Engineer: The site on this Streptomyces DUF4982 domain-containing protein mixes exposed strand backbone, which needs hydrogen-bond partners, with hydrophobic and charged side chains. How does a minibinder satisfy them together?

The target is: MTVHVYTPGDSVRLLLNGRELPAATGTPERAMATFTVPYEPGELTATAGRNGEEIGRKTLATVGAPAAPRLVSDVDHLTTGRDDLAHVLVEVTDSHGHIVPDATLKVTFEIHGAGDLAAVGNGNPHNVDSFRQPRRHTWHGRALAVLRPAKRPGRLTLTAKAAGLRPASLTLPVGRA

The starting binder is: PRTFLDIQDARGYLNRNPDAVVRVFFGPDAEFDDVLDEAARHFPGARYYTFYADDRLIVQARR

This is the structural model for those sequences.
Amino acid sequence: MTVHVYTPGDSVRLLLNGRELPAATGTPERAMATFTVPYEPGELTATAGRNGEEIGRKTLATVGAPAAPRLVSDVDHLTTGRDDLAHVLVEVTDSHGHIVPDATLKVTFEIHGAGDLAAVGNGNPHNVDSFRQPRRHTWHGRALAVLRPAKRPGRLTLTAKAAGLRPASLTLPVGRA
Amino acid sequence: PRTFLDIQDARGYLNRNPDAVVRVFFGPDAEFDDVLDEAARHFPGARYYTFYADDRLIVQARR
Repeated sequence: MTVHVYTPGDSVRLLLNGRELPAATGTPERAMATFTVPYEPGELTATAGRNGEEIGRKTLATVGAPAAPRLVSDVDHLTTGRDDLAHVLVEVTDSHGHIVPDATLKVTFEIHGAGDLAAVGNGNPHNVDSFRQPRRHTWHGRALAVLRPAKRPGRLTLTAKAAGLRPASLTLPVGRA
Repeated sequence: PRTFLDIQDARGYLNRNPDAVVRVFFGPDAEFDDVLDEAARHFPGARYYTFYADDRLIVQARR
């Protein structure tokens, strides 16, 4: 995981669970340092320095490695109307269910039952660009899957898979309009 | 959510408590597709999620 630390000082140190991490090589830009942080649960502490004195300190919790996609629907059910869509936010979590920021993974969708995958978008539920042939789609970062119900009642299941990750699934009932 | 190790108990509870959220933890050798089939059989008409947490397959369901 790549972390950018901005500082008002002339130096920055980054510690993961008390162990100092090296800054990336290269020329610093605009009071910013870049670190490669391993996926370890715990505490990540940044300290800013100026002339050898600590001038700032921030600590935040860290998460583990990417383990599974997480699916969050905007609706509890669908009806058989063609314009009654579900918007499913897709995120990546670690093995304990914590969101992994900046995960970049190829995710494949499978659709079964009373409907289809209408689109995959950029994570904005109101500004989704439709893509033709959505049965298998890959994306990096956060994504939005748009589900369209069939004309018959039943259930609609969306399964998300990625290489090296465990699968996850969401099932919504589809009732008659 | 109310946690169960037996999906029939979770189904019974959800039937008696339609506003509840139930979670079923499946054994460590359960397979994803088999768990999907079990959820479909026991939670007709419900919204449910099937996922892994802490090396266990889980179904979380609500009406």

Analyst: Every structure and binding outcome here is computed, not measured. The binder's third strand pairs with target S169 and T171, and its second helix lies alongside. Residues we number up to 63 are the binder's; higher ones are the target's.

Engineer: On that strand, R47 forms a salt bridge with D76 and touches L172, while A53 has no steady contact. Is predicted binding worse or better with R47→F + A53→T?

Analyst: Worse. No reliable pose emerges. Losing the salt bridge may contribute, but this design cannot separate the mutations.

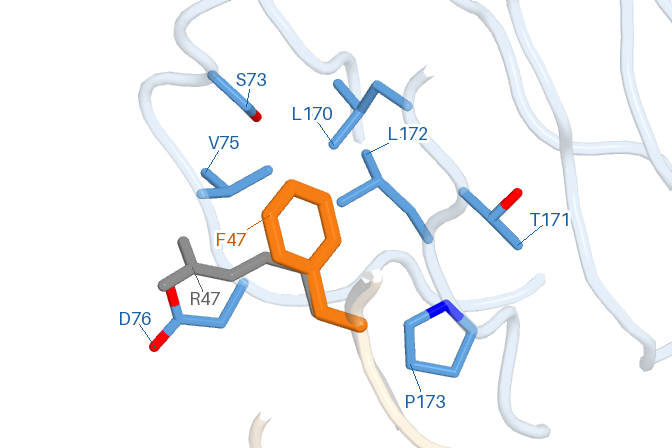
R47→F is overlaid on the earlier pose, with the old side chain gray, the new one orange, and target residues including D76 and L172 blue. Dashes in these pictures mark polar contacts in a single prediction; only those that persist from model to model count as bonds in the text.

Engineer: Farther along, Y52 rests against R166 and P167. Is Y52→A predicted to be deleterious?

Analyst: Yes, deleterious. The binder's placement becomes uncertain, probably because a methyl group cannot cover the surface that the ring does.

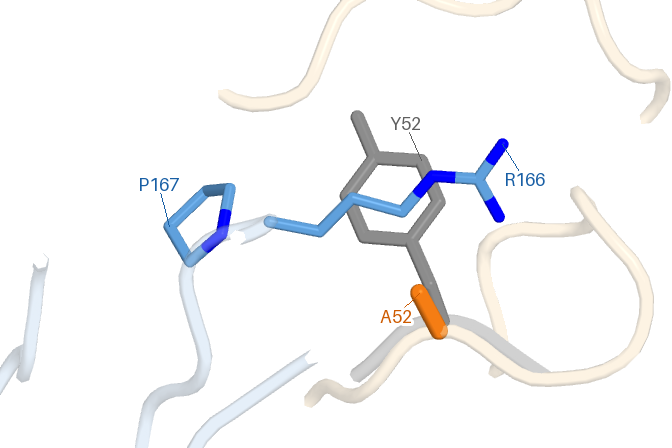
Y52→A is overlaid on the earlier pose beside target R166 and P167.

Engineer: What is your verdict on R47→W, replacing the partner of D76 and L172: help, hindrance or neither?

Analyst: A predicted hindrance, with no dependable pose. Tryptophan gives up the charge and may be too bulky here.

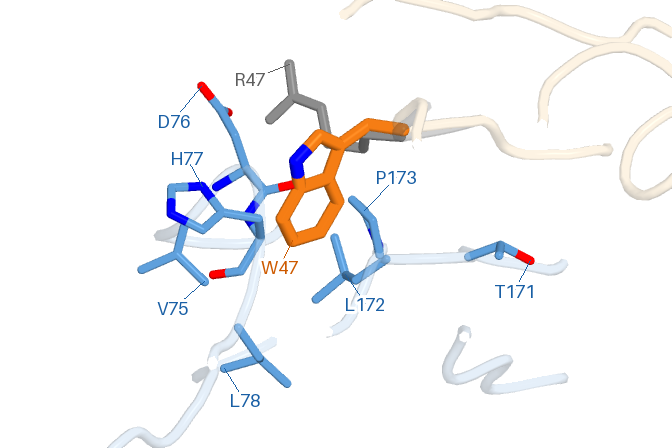
R47→W is overlaid on the earlier pose near target D76 and L172.

Engineer: Strand residue Y49 touches L170 and hydrogen-bonds to the S73 backbone. How does Y49→N look?

Analyst: Very promising: predicted binding improves greatly, and this becomes the reference. N49 bonds to the L71 backbone instead, suggesting that a short amide fits here more comfortably than a ring.

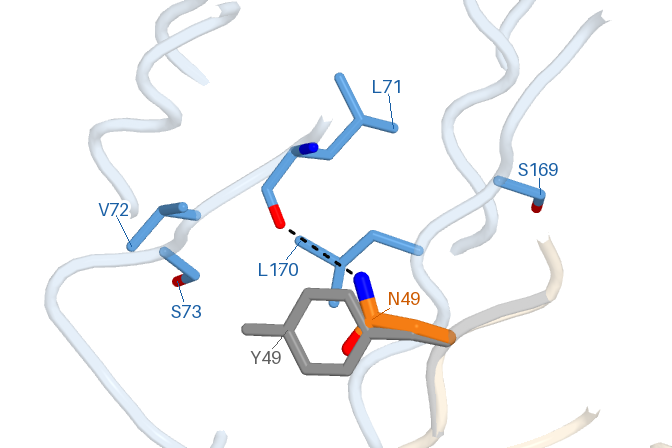
Y49→N is shown with target L71, S73 and L170.

Engineer: In the helix, L36 only grazes T159 and S169. Is binding worse or better with L36→E?

Analyst: Worse, as modelled. E36 hydrogen-bonds to S169 and R47 to the V75 backbone, but R62 loses its salt bridge with D76. Partly burying a carboxylate may cost more than the new bonds repay.

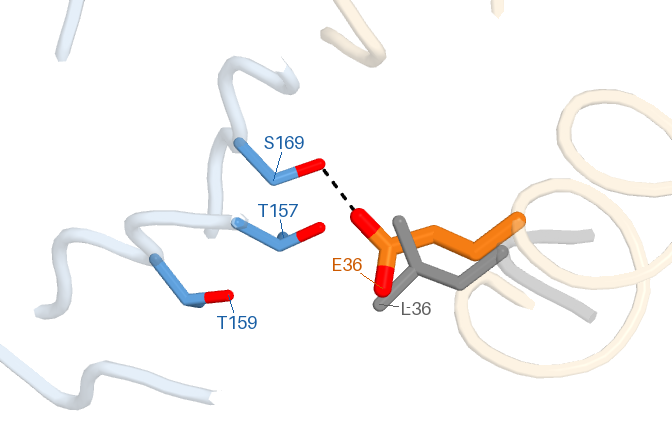
L36→E is shown with target T157, T159 and S169.

Engineer: With N49 in place, is Y52→A deleterious when it removes the ring from R166 and P167?

Analyst: Yes, severely so in the prediction. Again no trustworthy pose appears, so N49 seemingly cannot compensate for that packing.

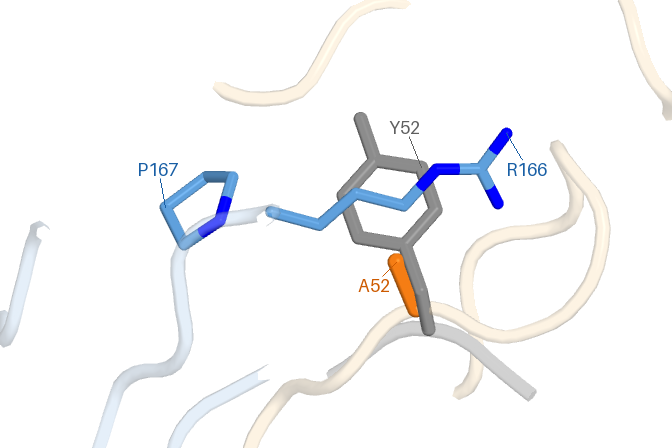
Y52→A is superimposed on the earlier pose by target R166 and P167.

Engineer: Helix residue F32 lies against T159, P167 and A168. Is F32→Y a help, a hindrance or neither?

Analyst: A major predicted hindrance, leaving the complex uncertain. The added hydroxyl may lack room or a hydrogen-bond partner.

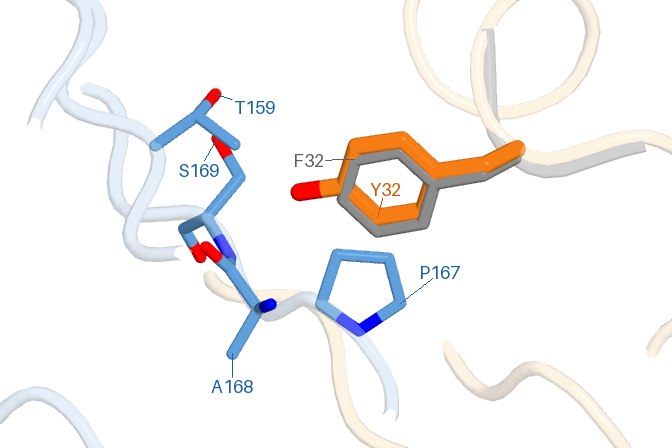
F32→Y is overlaid on the earlier pose near target T159, P167 and A168.

Engineer: How does L36→P look, at that light contact with T159 and S169?

Analyst: Very poor; predicted binding deteriorates sharply, without a reliable pose. Proline lacks a backbone amide hydrogen and probably distorts the helix.

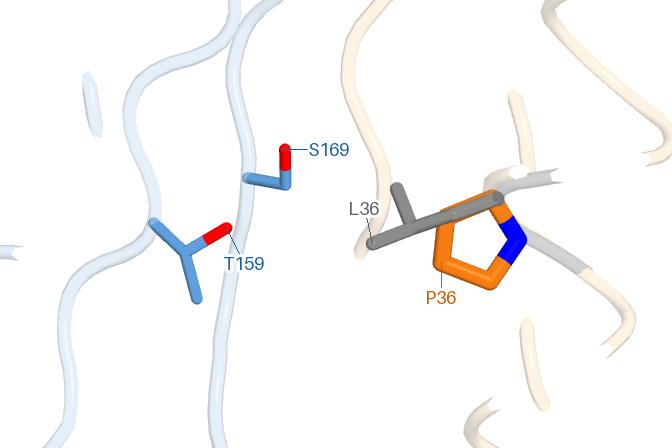
L36→P is overlaid on the earlier pose beside target T159 and S169.

Engineer: T50 pairs backbone to backbone with S169. Is binding worse or better with T50→K?

Analyst: Far worse in the prediction, which cannot place the binder confidently. Branched threonine favors an extended strand, so flexible lysine may support the pairing less well.

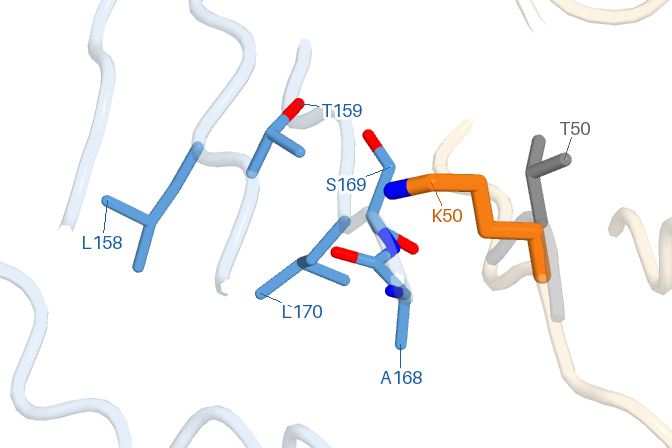
T50→K is overlaid on the earlier pose near target A168, S169 and L170.

Engineer: R47 still meets D76 and L172. Is R47→Y deleterious?

Analyst: No; it is predicted to be advantageous and joins the reference. Y47 hydrogen-bonds to the S73 backbone and contacts S73, D76, L170 and L172. That apparently outweighs losing the D76 salt bridges from both R47 and R62. The earlier rings here had Y49 as a neighbor, which may explain their different outcome.

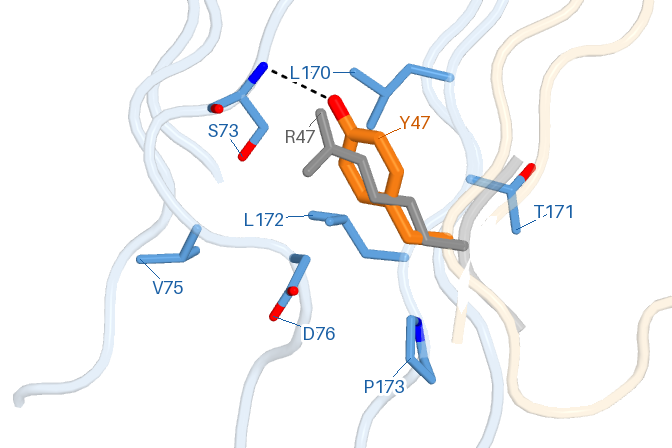
R47→Y is shown with target S73, D76, L170 and L172.

Engineer: L36 now just brushes S169. Your verdict on L36→F: help, hindrance or neither?

Analyst: A hindrance, as computed. F36 reaches T157 and S169, but F32 loses contact with T159, and Y52 with P167. The ring may push those neighbors out of position.

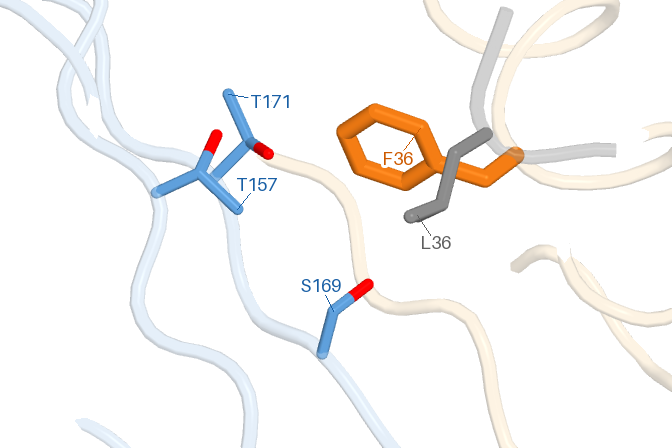
L36→F is shown with target T157, S169 and T171.

Engineer: How does Y47→M look, given tyrosine's bond to S73 and its packing around L170 and L172?

Analyst: Promising: predicted binding improves, and M47 is carried forward. It contacts D76, L170 and L172 without the hydrogen bond. A flexible nonpolar chain may fit these leucines better than a ring or a charged group.

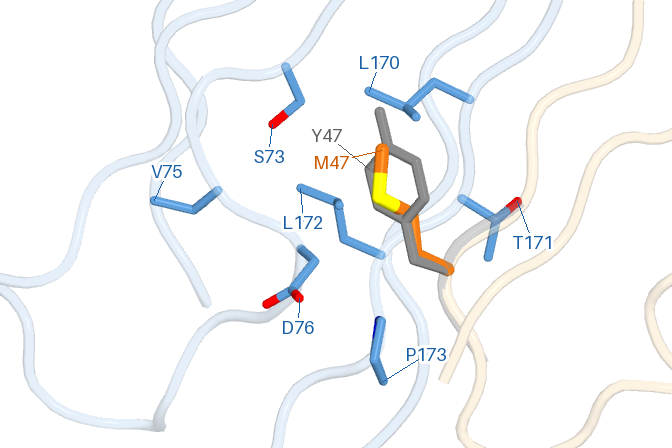
Y47→M is shown with target D76, L170 and L172.

Engineer: F32 covers T159 and P167 through S169, while strand residue Y48 touches T171 and pairs with its backbone. Is binding worse or better with F32→M + Y48→N?

Analyst: Far worse, by prediction, with no credible pose. Removing both rings probably weakens packing, though neither mutation can be blamed individually.

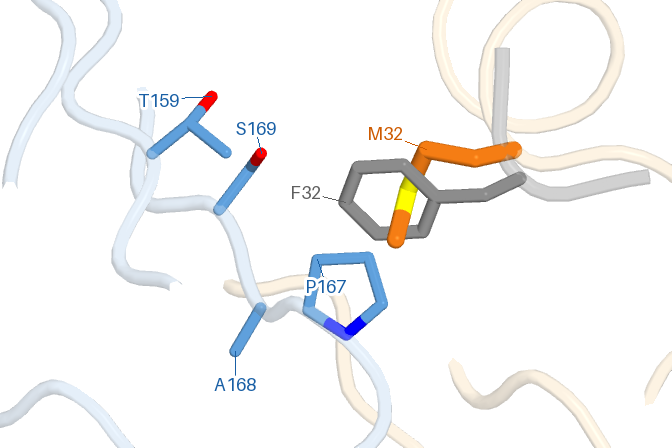
F32→M is shown with target T159, P167, A168 and S169.

Engineer: Is Y52→D deleterious, where the ring meets R166 and P167?

Analyst: Yes, the predicted loss is large. D52 touches R166 and forms a salt bridge with it, but leaves P167. Together with the alanine results, this suggests that broad packing matters more here than complementary charge.

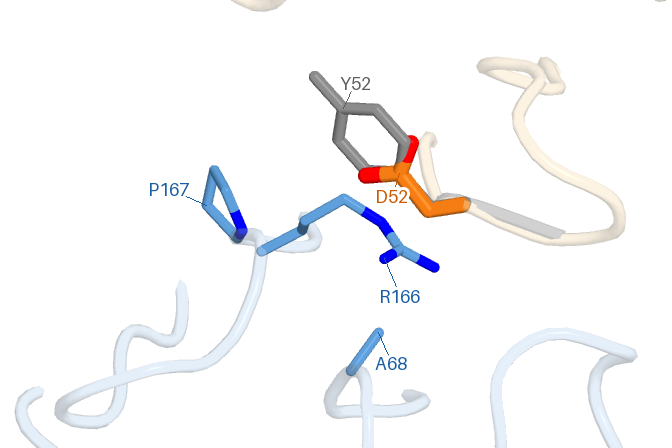
Y52→D is shown with target A68, R166 and P167.

Engineer: Would L36→Y, at the faint S169 contact, help, hinder or do neither?

Analyst: It greatly hinders predicted binding. Y36 touches and hydrogen-bonds to T157, yet Y52 loses P167. As with phenylalanine, bulk here seems to disturb packing elsewhere.

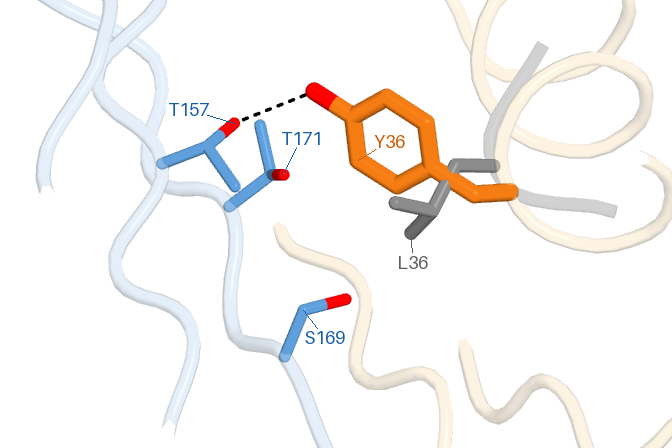
L36→Y is shown with target T157, S169 and T171.

Engineer: F25, on the second strand, has no steady target contact, and Y48 sits against T171. How does F25→D + Y48→F look?

Analyst: Promising: modelled binding improves, and both enter the reference. F48 keeps the packing and backbone bond with T171, while D25 makes no lasting contact. L36 now meets T157 and A40 packs against R155, though F51 leaves R70. The helix may settle better, but neither mutation can take sole credit.

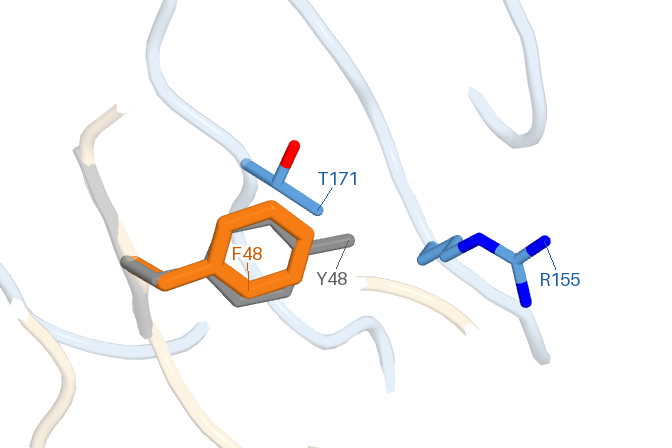
Y48→F is shown with target R155 and T171.

Engineer: With L36 against T157, is binding worse or better with L36→N?

Analyst: Neither; predicted binding is about unchanged, so leucine stays. N36 hydrogen-bonds to S169, perhaps an even trade for the lost packing, without added bulk or charge.

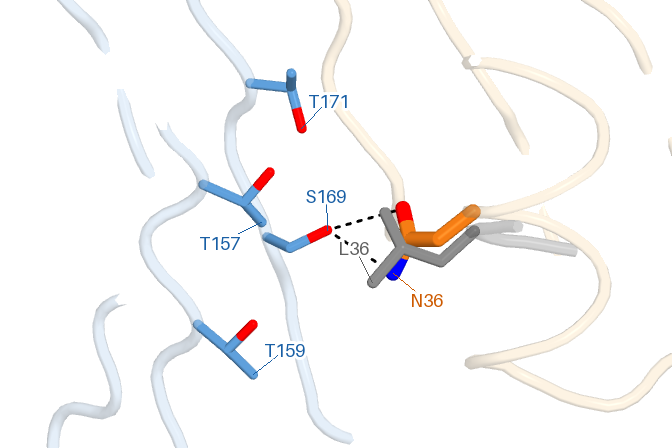
L36→N is shown with target T157 and S169.

Engineer: Loop residue A46 skims T171 and P173. Is A46→R deleterious?

Analyst: No, it is predicted to be neutral, and alanine stays. Arginine touches the same residues just as lightly, so its extra length probably lies in solvent.

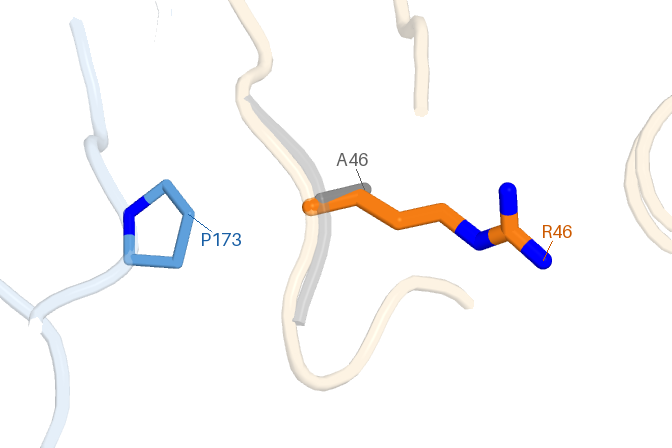
A46→R is shown with target P173.

Engineer: Which design ranks highest overall?

Analyst: The one carrying F25→D + R47→M + Y48→F + Y49→N. Its predicted binding is far better than the start's, and its interface is modelled confidently.

Its sequence is: PRTFLDIQDARGYLNRNPDAVVRVDFGPDAEFDDVLDEAARHFPGAMFNTFYADDRLIVQARR

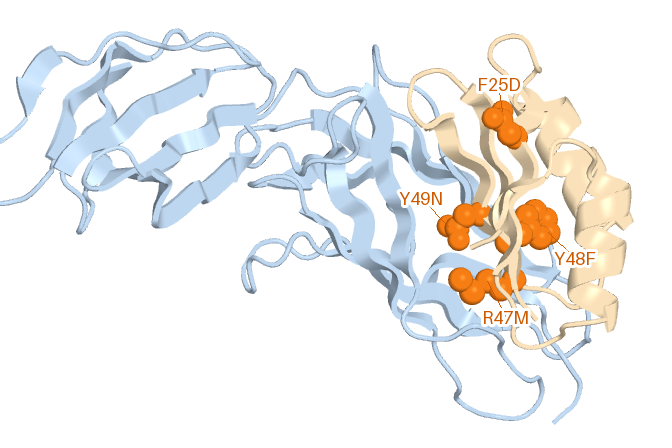
The final complex shows the target in pale blue and the binder in pale orange, with side chains that differ from the start as orange spheres.

Engineer: So what does this target want from a binder?

Analyst: The predictions favor a strand whose backbone pairs with T171 and S169 through F48 and T50. Beside them, they favor flexible, nonpolar M47 against L170 and L172, and a short amide at 49 for the L71 backbone. The rings of F32 and Y52 cover the region around P167. D54 bonds to H96 and D55 pairs with R166, though no mutation tests either.

Position 36 accepts leucine or asparagine, but the predictions disfavor rings, glutamate and proline there. They also argue against a hydroxyl on F32, lysine at 50, and trading the Y52 ring for a small side chain, even one that gains a salt bridge.